Engineer: The target is an AlpA family transcriptional regulator: MNDLMTLADIAIMNKCSERHARDVLVKLPGFPGEAPTSTPRNRLWLRSEVRAFIHRKPAQITHIRLKAA
The starting antibody Fv, numbered sequentially along each chain: VH: QVQLQQSGPGLVKPSQTLSLTCGISGDSITTISFYWNWLRQSPSRGLEWLGRTLYVSEWFNDYAVSMKSRITINPDTSRNQFSLQLNSVTPEDTAVYYCARKETDPDGGNLDAFDVWGRGTLVTVSS VL: QSVLTQPPSASGTPGQRVTISCSGSSSNIGSNSVNWYQQVPGKPPKLLIYYNNKRASGVSDRFSGSKSGTSASLAISGLQSEDEADYYCEADDSSRSGDVFGGGTKLTVL

The predicted pose of the binder on its target:
Amino acid sequence: MNDLMTLADIAIMNKCSERHARDVLVKLPGFPGEAPTSTPRNRLWLRSEVRAFIHRKPAQITHIRLKAA
Amino acid sequence: QVQLQQSGPGLVKPSQTLSLTCGISGDSITTISFYWNWLRQSPSRGLEWLGRTLYVSEWFNDYAVSMKSRITINPDTSRNQFSLQLNSVTPEDTAVYYCARKETDPDGGNLDAFDVWGRGTLVTVSS
Amino acid sequence: QSVLTQPPSASGTPGQRVTISCSGSSSNIGSNSVNWYQQVPGKPPKLLIYYNNKRASGVSDRFSGSKSGTSASLAISGLQSEDEADYYCEADDSSRSGDVFGGGTKLTVL
Repeated sequence: MNDLMTLADIAIMNKCSERHARDVLVKLPGFPGEAPTSTPRNRLWLRSEVRAFIHRKPAQITHIRLKAA
Repeated sequence: QVQLQQSGPGLVKPSQTLSLTCGISGDSITTISFYWNWLRQSPSRGLEWLGRTLYVSEWFNDYAVSMKSRITINPDTSRNQFSLQLNSVTPEDTAVYYCARKETDPDGGNLDAFDVWGRGTLVTVSS
Repeated sequence: QSVLTQPPSASGTPGQRVTISCSGSSSNIGSNSVNWYQQVPGKPPKLLIYYNNKRASGVSDRFSGSKSGTSASLAISGLQSEDEADYYCEADDSSRSGDVFGGGTKLTVL
């Protein structure tokens, strides 16, 4: 699916966990809205919009690395 | 070094509200990649996740389905702490209550676990 | 009741290898990583193993974890008296939008 991305696809592109994509990344200010075909059971985003967001943001905003105590 | 300091009363009467606070030192409650959680543990129910709060430009709360109707978790950025309120308690709510931190795993490093825990607070619900 | 199923007890003698099982479902262990916690009486749980098989900082290499399908296992080799504790497995559960735990296993060193 070249035009649509799931949470798992977004996590792979951003090199983060799916949990981080679900709970942090997609909630960041400016992250694109879900695609028109998105449903609560199958959440979908447009690949071009996600790619544009991820490549626009500094890594420290989308990839917060925190050391274990 | 991140540490969690719990406080609150150890005795609550049935039908009243249980109220606990967890203070955070060594990190900010608004650090984007951390959930701030409440859990509890009793002999009969074991270890049980109650809910969490997470900051991403605004606060997002998630609660265990069994607790939704009675639970509130309130972050307080000015005091760098978060609280638990559990309404309408019964003796079945008697437990040791813990606060704990869990990472969202922002870099795929796979540390997706409760890595820092408070010391625990025994709360007894008794009439 | 607990969402993840563990044996309530396990035992061994010093020097033995002991395993503790944890059984779940496709919505938790089947889809998500498993963590293990050690709890000494009177203390909070302490992270032991994360991401199925990675040891937390300072944890002896006598502890190892594994996951297969919807089940996970914690192994303790070279059993020592200080290993006597309760052990809990935990995983995220996609169907519950939260974390689920096993009922705990009390390990006795004989």

Analyst: All structures and binding effects here are computed, not measured.

Engineer: The first variant is heavy-chain Phe60Tyr, in CDR-H2. Is the binder predicted to become less sticky?

Analyst: Phe60's contacts are unknown, since the starting complex is uncertain. No, it is predicted to be stickier, so Tyr60 stays. It rests against target Lys27, and its hydroxyl may suit that polar setting.

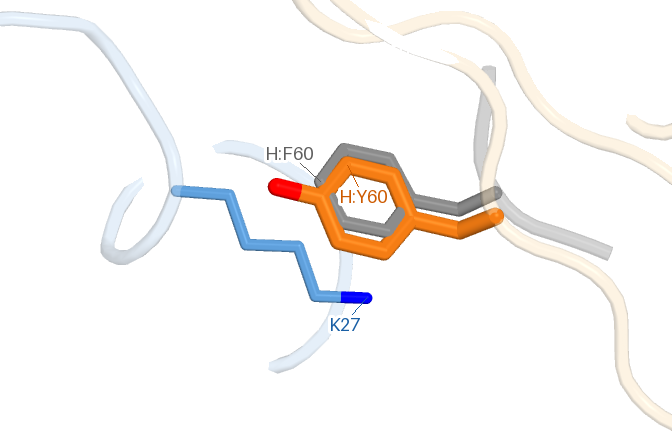
Heavy-chain Phe60Tyr beside target Lys27, with the old side chain gray, the new orange and the target blue. In every panel, a dashed line is a polar contact in that particular model; some don't hold up in repeat predictions, and the text doesn't count them.

Engineer: Next is heavy-chain Ser33Gly/Phe34Ile/Lys102Ile/Pro106Ser. Ser33 grazes target His20, Pro106 leans on it, Phe34 has no steady partner, and Lys102 sits near target Arg19. Beneficial, detrimental or neutral?

Analyst: Beneficial, by prediction, and all four carry forward. Ile102 packs against Arg19, Ser106 keeps His20, and heavy-chain Thr31 and Ile32 reach the target's C-terminal tail, though Thr104 loses backbone hydrogen bonds. Removing a positive charge beside Arg19 plausibly helps, but no mutation is isolated.

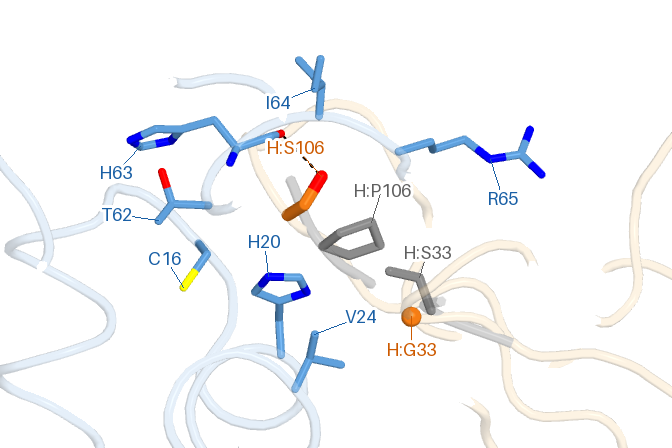
Heavy-chain Pro106Ser/Ser33Gly near target His20 and Val24.

Engineer: Would I regret ordering heavy-chain Tyr35Lys/Leu54Gly/Tyr55Arg/Ile102Val? Tyr35 hydrogen-bonds to target Asp23, and the four together touch Arg19, Asp23 and Ala68.

Analyst: Probably; predicted binding is far worse, with no reliable placement. Lost packing and added positive charge near Arg19 could both contribute.

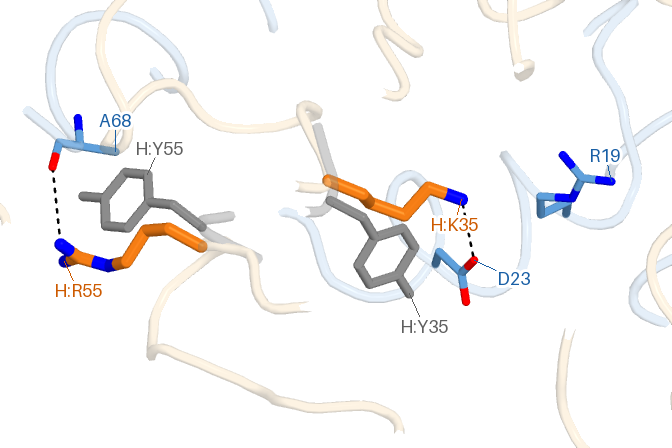
Heavy-chain Tyr35Lys/Tyr55Arg with target Arg19, Asp23 and Ala68.

Engineer: In heavy-chain Ser28Asn/Thr31Glu/Arg101Tyr/Asp112Tyr, Ser28 lacks a partner, Thr31 and Arg101 lie by target Arg65, and Asp112 bonds to target Ser17 and Arg19. True or false: predicted binding changes very little.

Analyst: False; it deteriorates sharply, and the complex becomes uncertain. Losing Asp112's hydrogen bond and salt bridge is one possible cause among four changes.

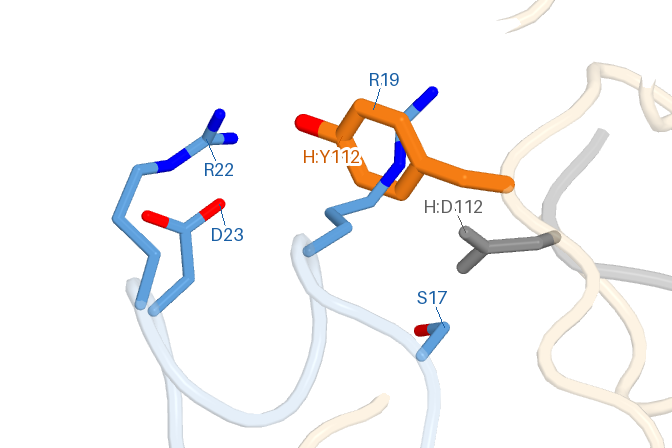
Heavy-chain Asp112Tyr laid onto the earlier pose, near target Ser17 and Arg19.

Engineer: What about heavy-chain Thr104Ser/Gly109Val/Ala113Asn? Only Thr104 has steady contacts, touching target Arg19 and hydrogen-bonding to His20. Less sticky?

Analyst: No, stickier in the model, and this becomes the best design so far. Ser104 keeps the His20 bond, while Val109 and Asn113 find no partners. Heavy-chain Tyr35 gains a hydrogen bond to Arg19, Asp105 packs against target Ser17, and Gly108 pairs backbones with target Lys15, although Asp112 loses its salt bridge. CDR-H3 may simply settle better.

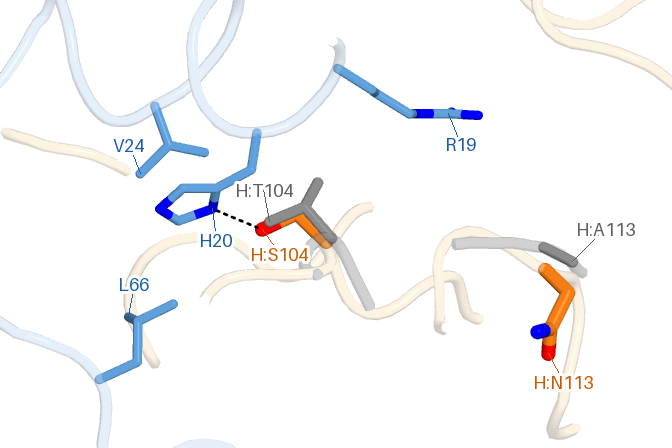
Heavy-chain Thr104Ser/Ala113Asn with target Arg19 and His20.

Engineer: Choose a label for heavy-chain Ser57Thr/Ser106Asp with light-chain Asp92Met. The serines touch target Pro29 and His20, and Asp92 forms a salt bridge with target Arg22.

Analyst: Strongly detrimental, as predicted. Thr57 and Asp106 keep those partners, but Met92 cannot form the bridge, and heavy-chain Tyr35's bond and Ile102's packing with Arg19 vanish. Removing an acid from this basic patch is a likely contributor.

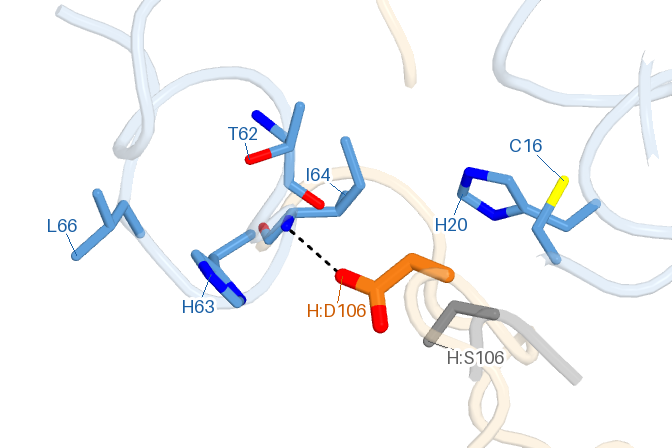
Heavy-chain Ser106Asp near target His20 and Ile64.

Engineer: Heavy-chain Asp107 only brushes target Lys15 and Cys16. Would I regret Asp107Gly?

Analyst: Not really; predicted binding is about the same, and the mutation isn't adopted. Glycine skims Lys15 and target His63, suggesting the acid contributes little.

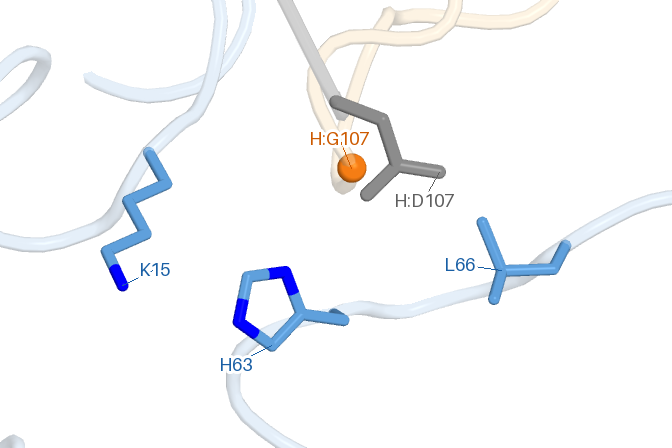
Heavy-chain Asp107Gly near target Lys15 and His63.

Engineer: Take heavy-chain Tyr35Trp/Asp107Glu with light-chain Asp92Asn. Tyr35 bonds to target Arg19 and Asp23, Asp107 brushes Lys15, and Asp92 pairs with Arg22. True or false: little changes.

Analyst: False; predicted binding falls steeply, leaving no dependable pose. Tryptophan may be too bulky, and asparagine lacks the charge for Arg22; either could be responsible.

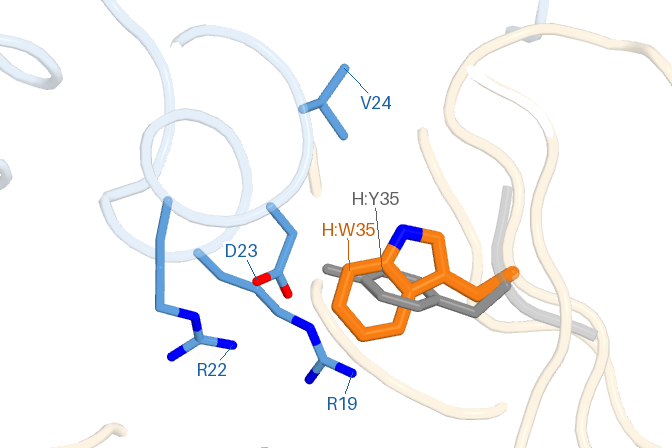
Heavy-chain Tyr35Trp laid onto the earlier pose, among target Arg19, Arg22 and Asp23.

Engineer: Heavy-chain Ser106 rests on target His20. Does Ser106Pro make the binder less sticky?

Analyst: Yes, it is predicted to be less sticky, so serine stays. Proline keeps His20 and adds target His63 and Ile64, so lost contact isn't the explanation. Its ring may constrain the loop unfavorably.

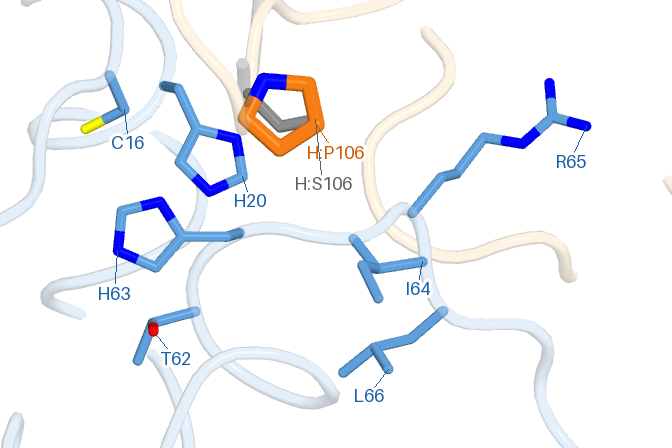
Heavy-chain Ser106Pro with target His20, His63 and Ile64.

Engineer: Which label fits heavy-chain Ile34Leu/Asp105Met/Asp107Ile? Ile34 now has no steady partner, Asp105 pairs backbones with target Ser17, and Asp107 skims Lys15 and Cys16.

Analyst: Detrimental, by a large predicted margin. Leu34 reaches target Arg65, Met105 touches Cys16, His20 and His63, and Ile107 meets Ile64. But the backbone bonds to Ser17 and Lys15 disappear, along with two Arg19 contacts. The hydrophobic side chains seem to draw the loop out of position.

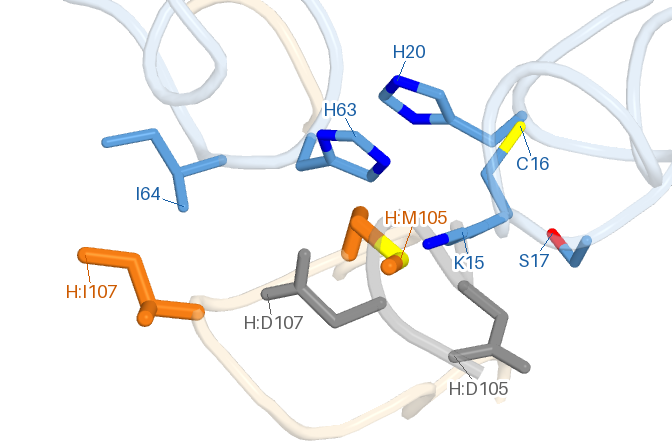
Heavy-chain Asp105Met/Asp107Ile around target Ser17, His20 and Ile64.

Engineer: Would I regret heavy-chain Ile32Tyr/Asp105Gln/Ser106Phe? The current residues contact target Leu66, Ser17 and His20, respectively.

Analyst: Probably; expected binding is much worse. Tyr32 meets target Leu28 and Ile64, Gln105 moves to His20, and Phe106 lies along the tail. The Ser17 bond goes, as do Arg19 contacts, suggesting that bulk displaces the loop.

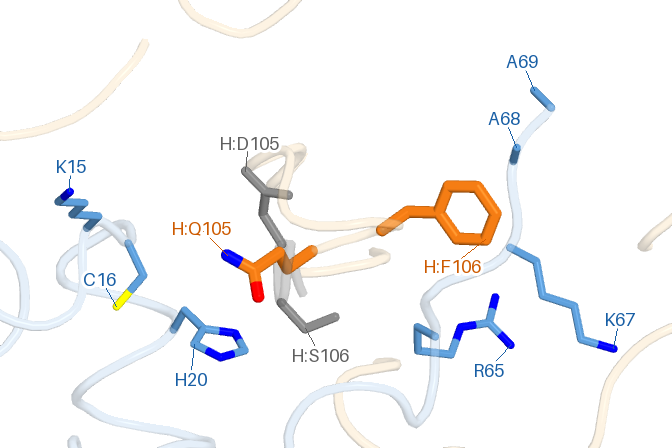
Heavy-chain Ser106Phe/Asp105Gln near target His20, Arg65 and Lys67, with the old binder laid onto the new pose.

Engineer: Consider heavy-chain Asp107Gly/Asn110Gly with light-chain Asn32Ser. Asp107 brushes target Lys15 and Cys16, and neither asparagine has a steady contact. True or false: predicted binding hardly moves.

Analyst: False; it improves, and all three are kept. The new residues add no contacts, but light-chain Asp92 gains a salt bridge with target Arg19. Asp107Gly alone is neutral, so the other mutations or the combination probably matter, perhaps by letting the loops relax.

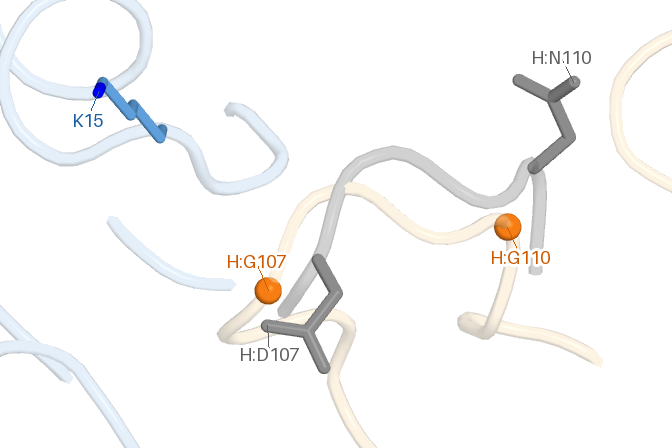
Heavy-chain Asp107Gly/Asn110Gly near target Lys15.

Engineer: Now heavy-chain Ser106Thr/Gly107Asp with light-chain Ser94Asp. Ser106 touches target His20, Gly107 grazes Lys15 and Cys16, and Ser94 grazes Arg22. Less sticky?

Analyst: Yes, by prediction, despite new salt bridges from Asp107 to target Arg65 and from Asp94 to Arg22. Asp94 also approaches target Glu18, and Thr106 reaches Arg65. Charge repulsion or a shifted loop might outweigh the bridges.

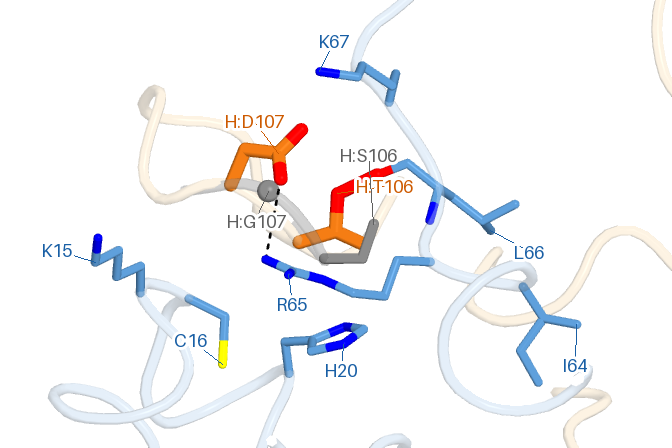
Heavy-chain Ser106Thr/Gly107Asp with target His20 and Arg65.

Engineer: Heavy-chain Tyr35 packs against and hydrogen-bonds to target Arg19 and Asp23. Your label for Tyr35Phe?

Analyst: Neutral, as computed, so tyrosine remains. Phenylalanine loses both bonds, and heavy-chain Leu54 and Ile102 each lose a contact, but the ring still covers both residues and adds target Val24. The ring appears to matter more than the hydroxyl.

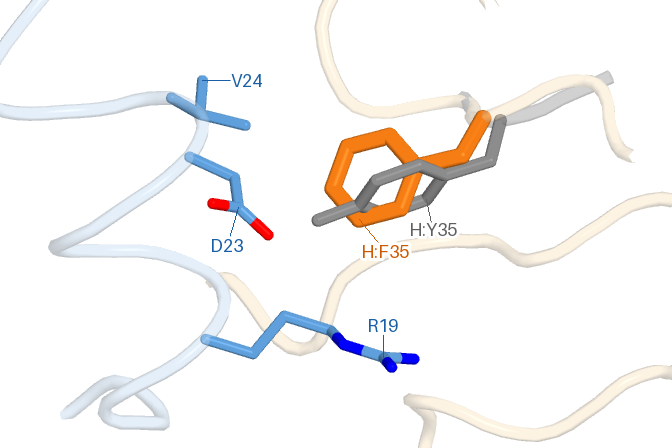
Heavy-chain Tyr35Phe against target Arg19, Asp23 and Val24.

Engineer: Heavy-chain Asp112 hydrogen-bonds to target Ser17 and lies against Arg19. Would I regret Asp112Thr?

Analyst: Probably; predicted binding drops drastically, and the binder has no convincing placement. Threonine is uncharged and branched, so the carboxylate's charge or reach seems important. That also fits the variant containing Asp112Tyr.

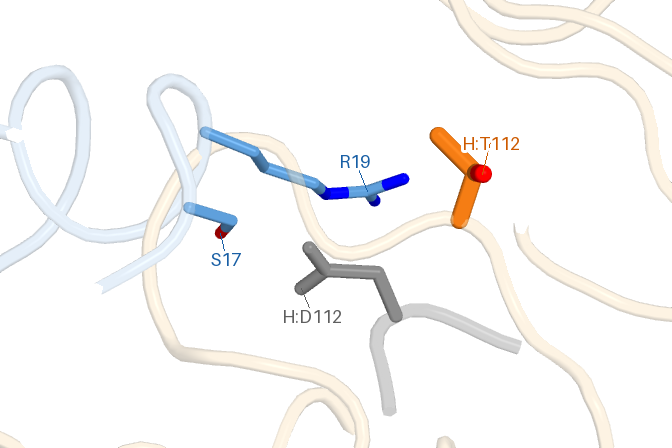
Heavy-chain Asp112Thr laid onto the earlier pose, beside target Ser17 and Arg19.

Engineer: Which design is best overall?

Analyst: It carries heavy-chain Ser33Gly/Phe34Ile/Phe60Tyr/Lys102Ile/Thr104Ser/Pro106Ser/Asp107Gly/Gly109Val/Asn110Gly/Ala113Asn and light-chain Asn32Ser. It is predicted to bind far better than the start, with a confidently modelled interface: VH: QVQLQQSGPGLVKPSQTLSLTCGISGDSITTIGIYWNWLRQSPSRGLEWLGRTLYVSEWYNDYAVSMKSRITINPDTSRNQFSLQLNSVTPEDTAVYYCARIESDSGGVGLDNFDVWGRGTLVTVSS VL: QSVLTQPPSASGTPGQRVTISCSGSSSNIGSSSVNWYQQVPGKPPKLLIYYNNKRASGVSDRFSGSKSGTSASLAISGLQSEDEADYYCEADDSSRSGDVFGGGTKLTVL

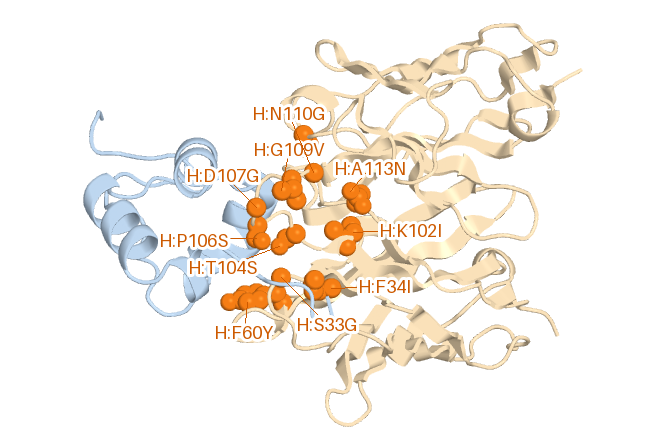
The final complex, with the target pale blue, the binder pale orange and the changed side chains as orange spheres.

Engineer: What does this target want from a binder?

Analyst: The predictions favor a binder centered on target Ser17, Arg19, His20, Arg22 and Asp23. Acids meet the arginines: heavy-chain Asp112, the best supported, and light-chain Asp92 and Asp99. Heavy-chain position 35 suits tyrosine or phenylalanine across Arg19 and Asp23, with Ile102 beside Arg19 and Arg52 pairing with Asp23. Heavy-chain Val56, Ser57 and Tyr60 cover the neighboring target surface from Val24 to Pro29.

In CDR-H3, they favor small serines at 104 and 106 against His20, with Asp105 and Gly108 making backbone bonds to Ser17 and Lys15. They disfavor replacing Asp112 or restoring Pro106. On evidence from combined mutations, they also disfavor neutralizing light-chain Asp92, adding positive charge near Arg19 and enlarging the CDR-H3 tip, where extra contacts with the target's tail repeatedly accompany weaker predicted binding.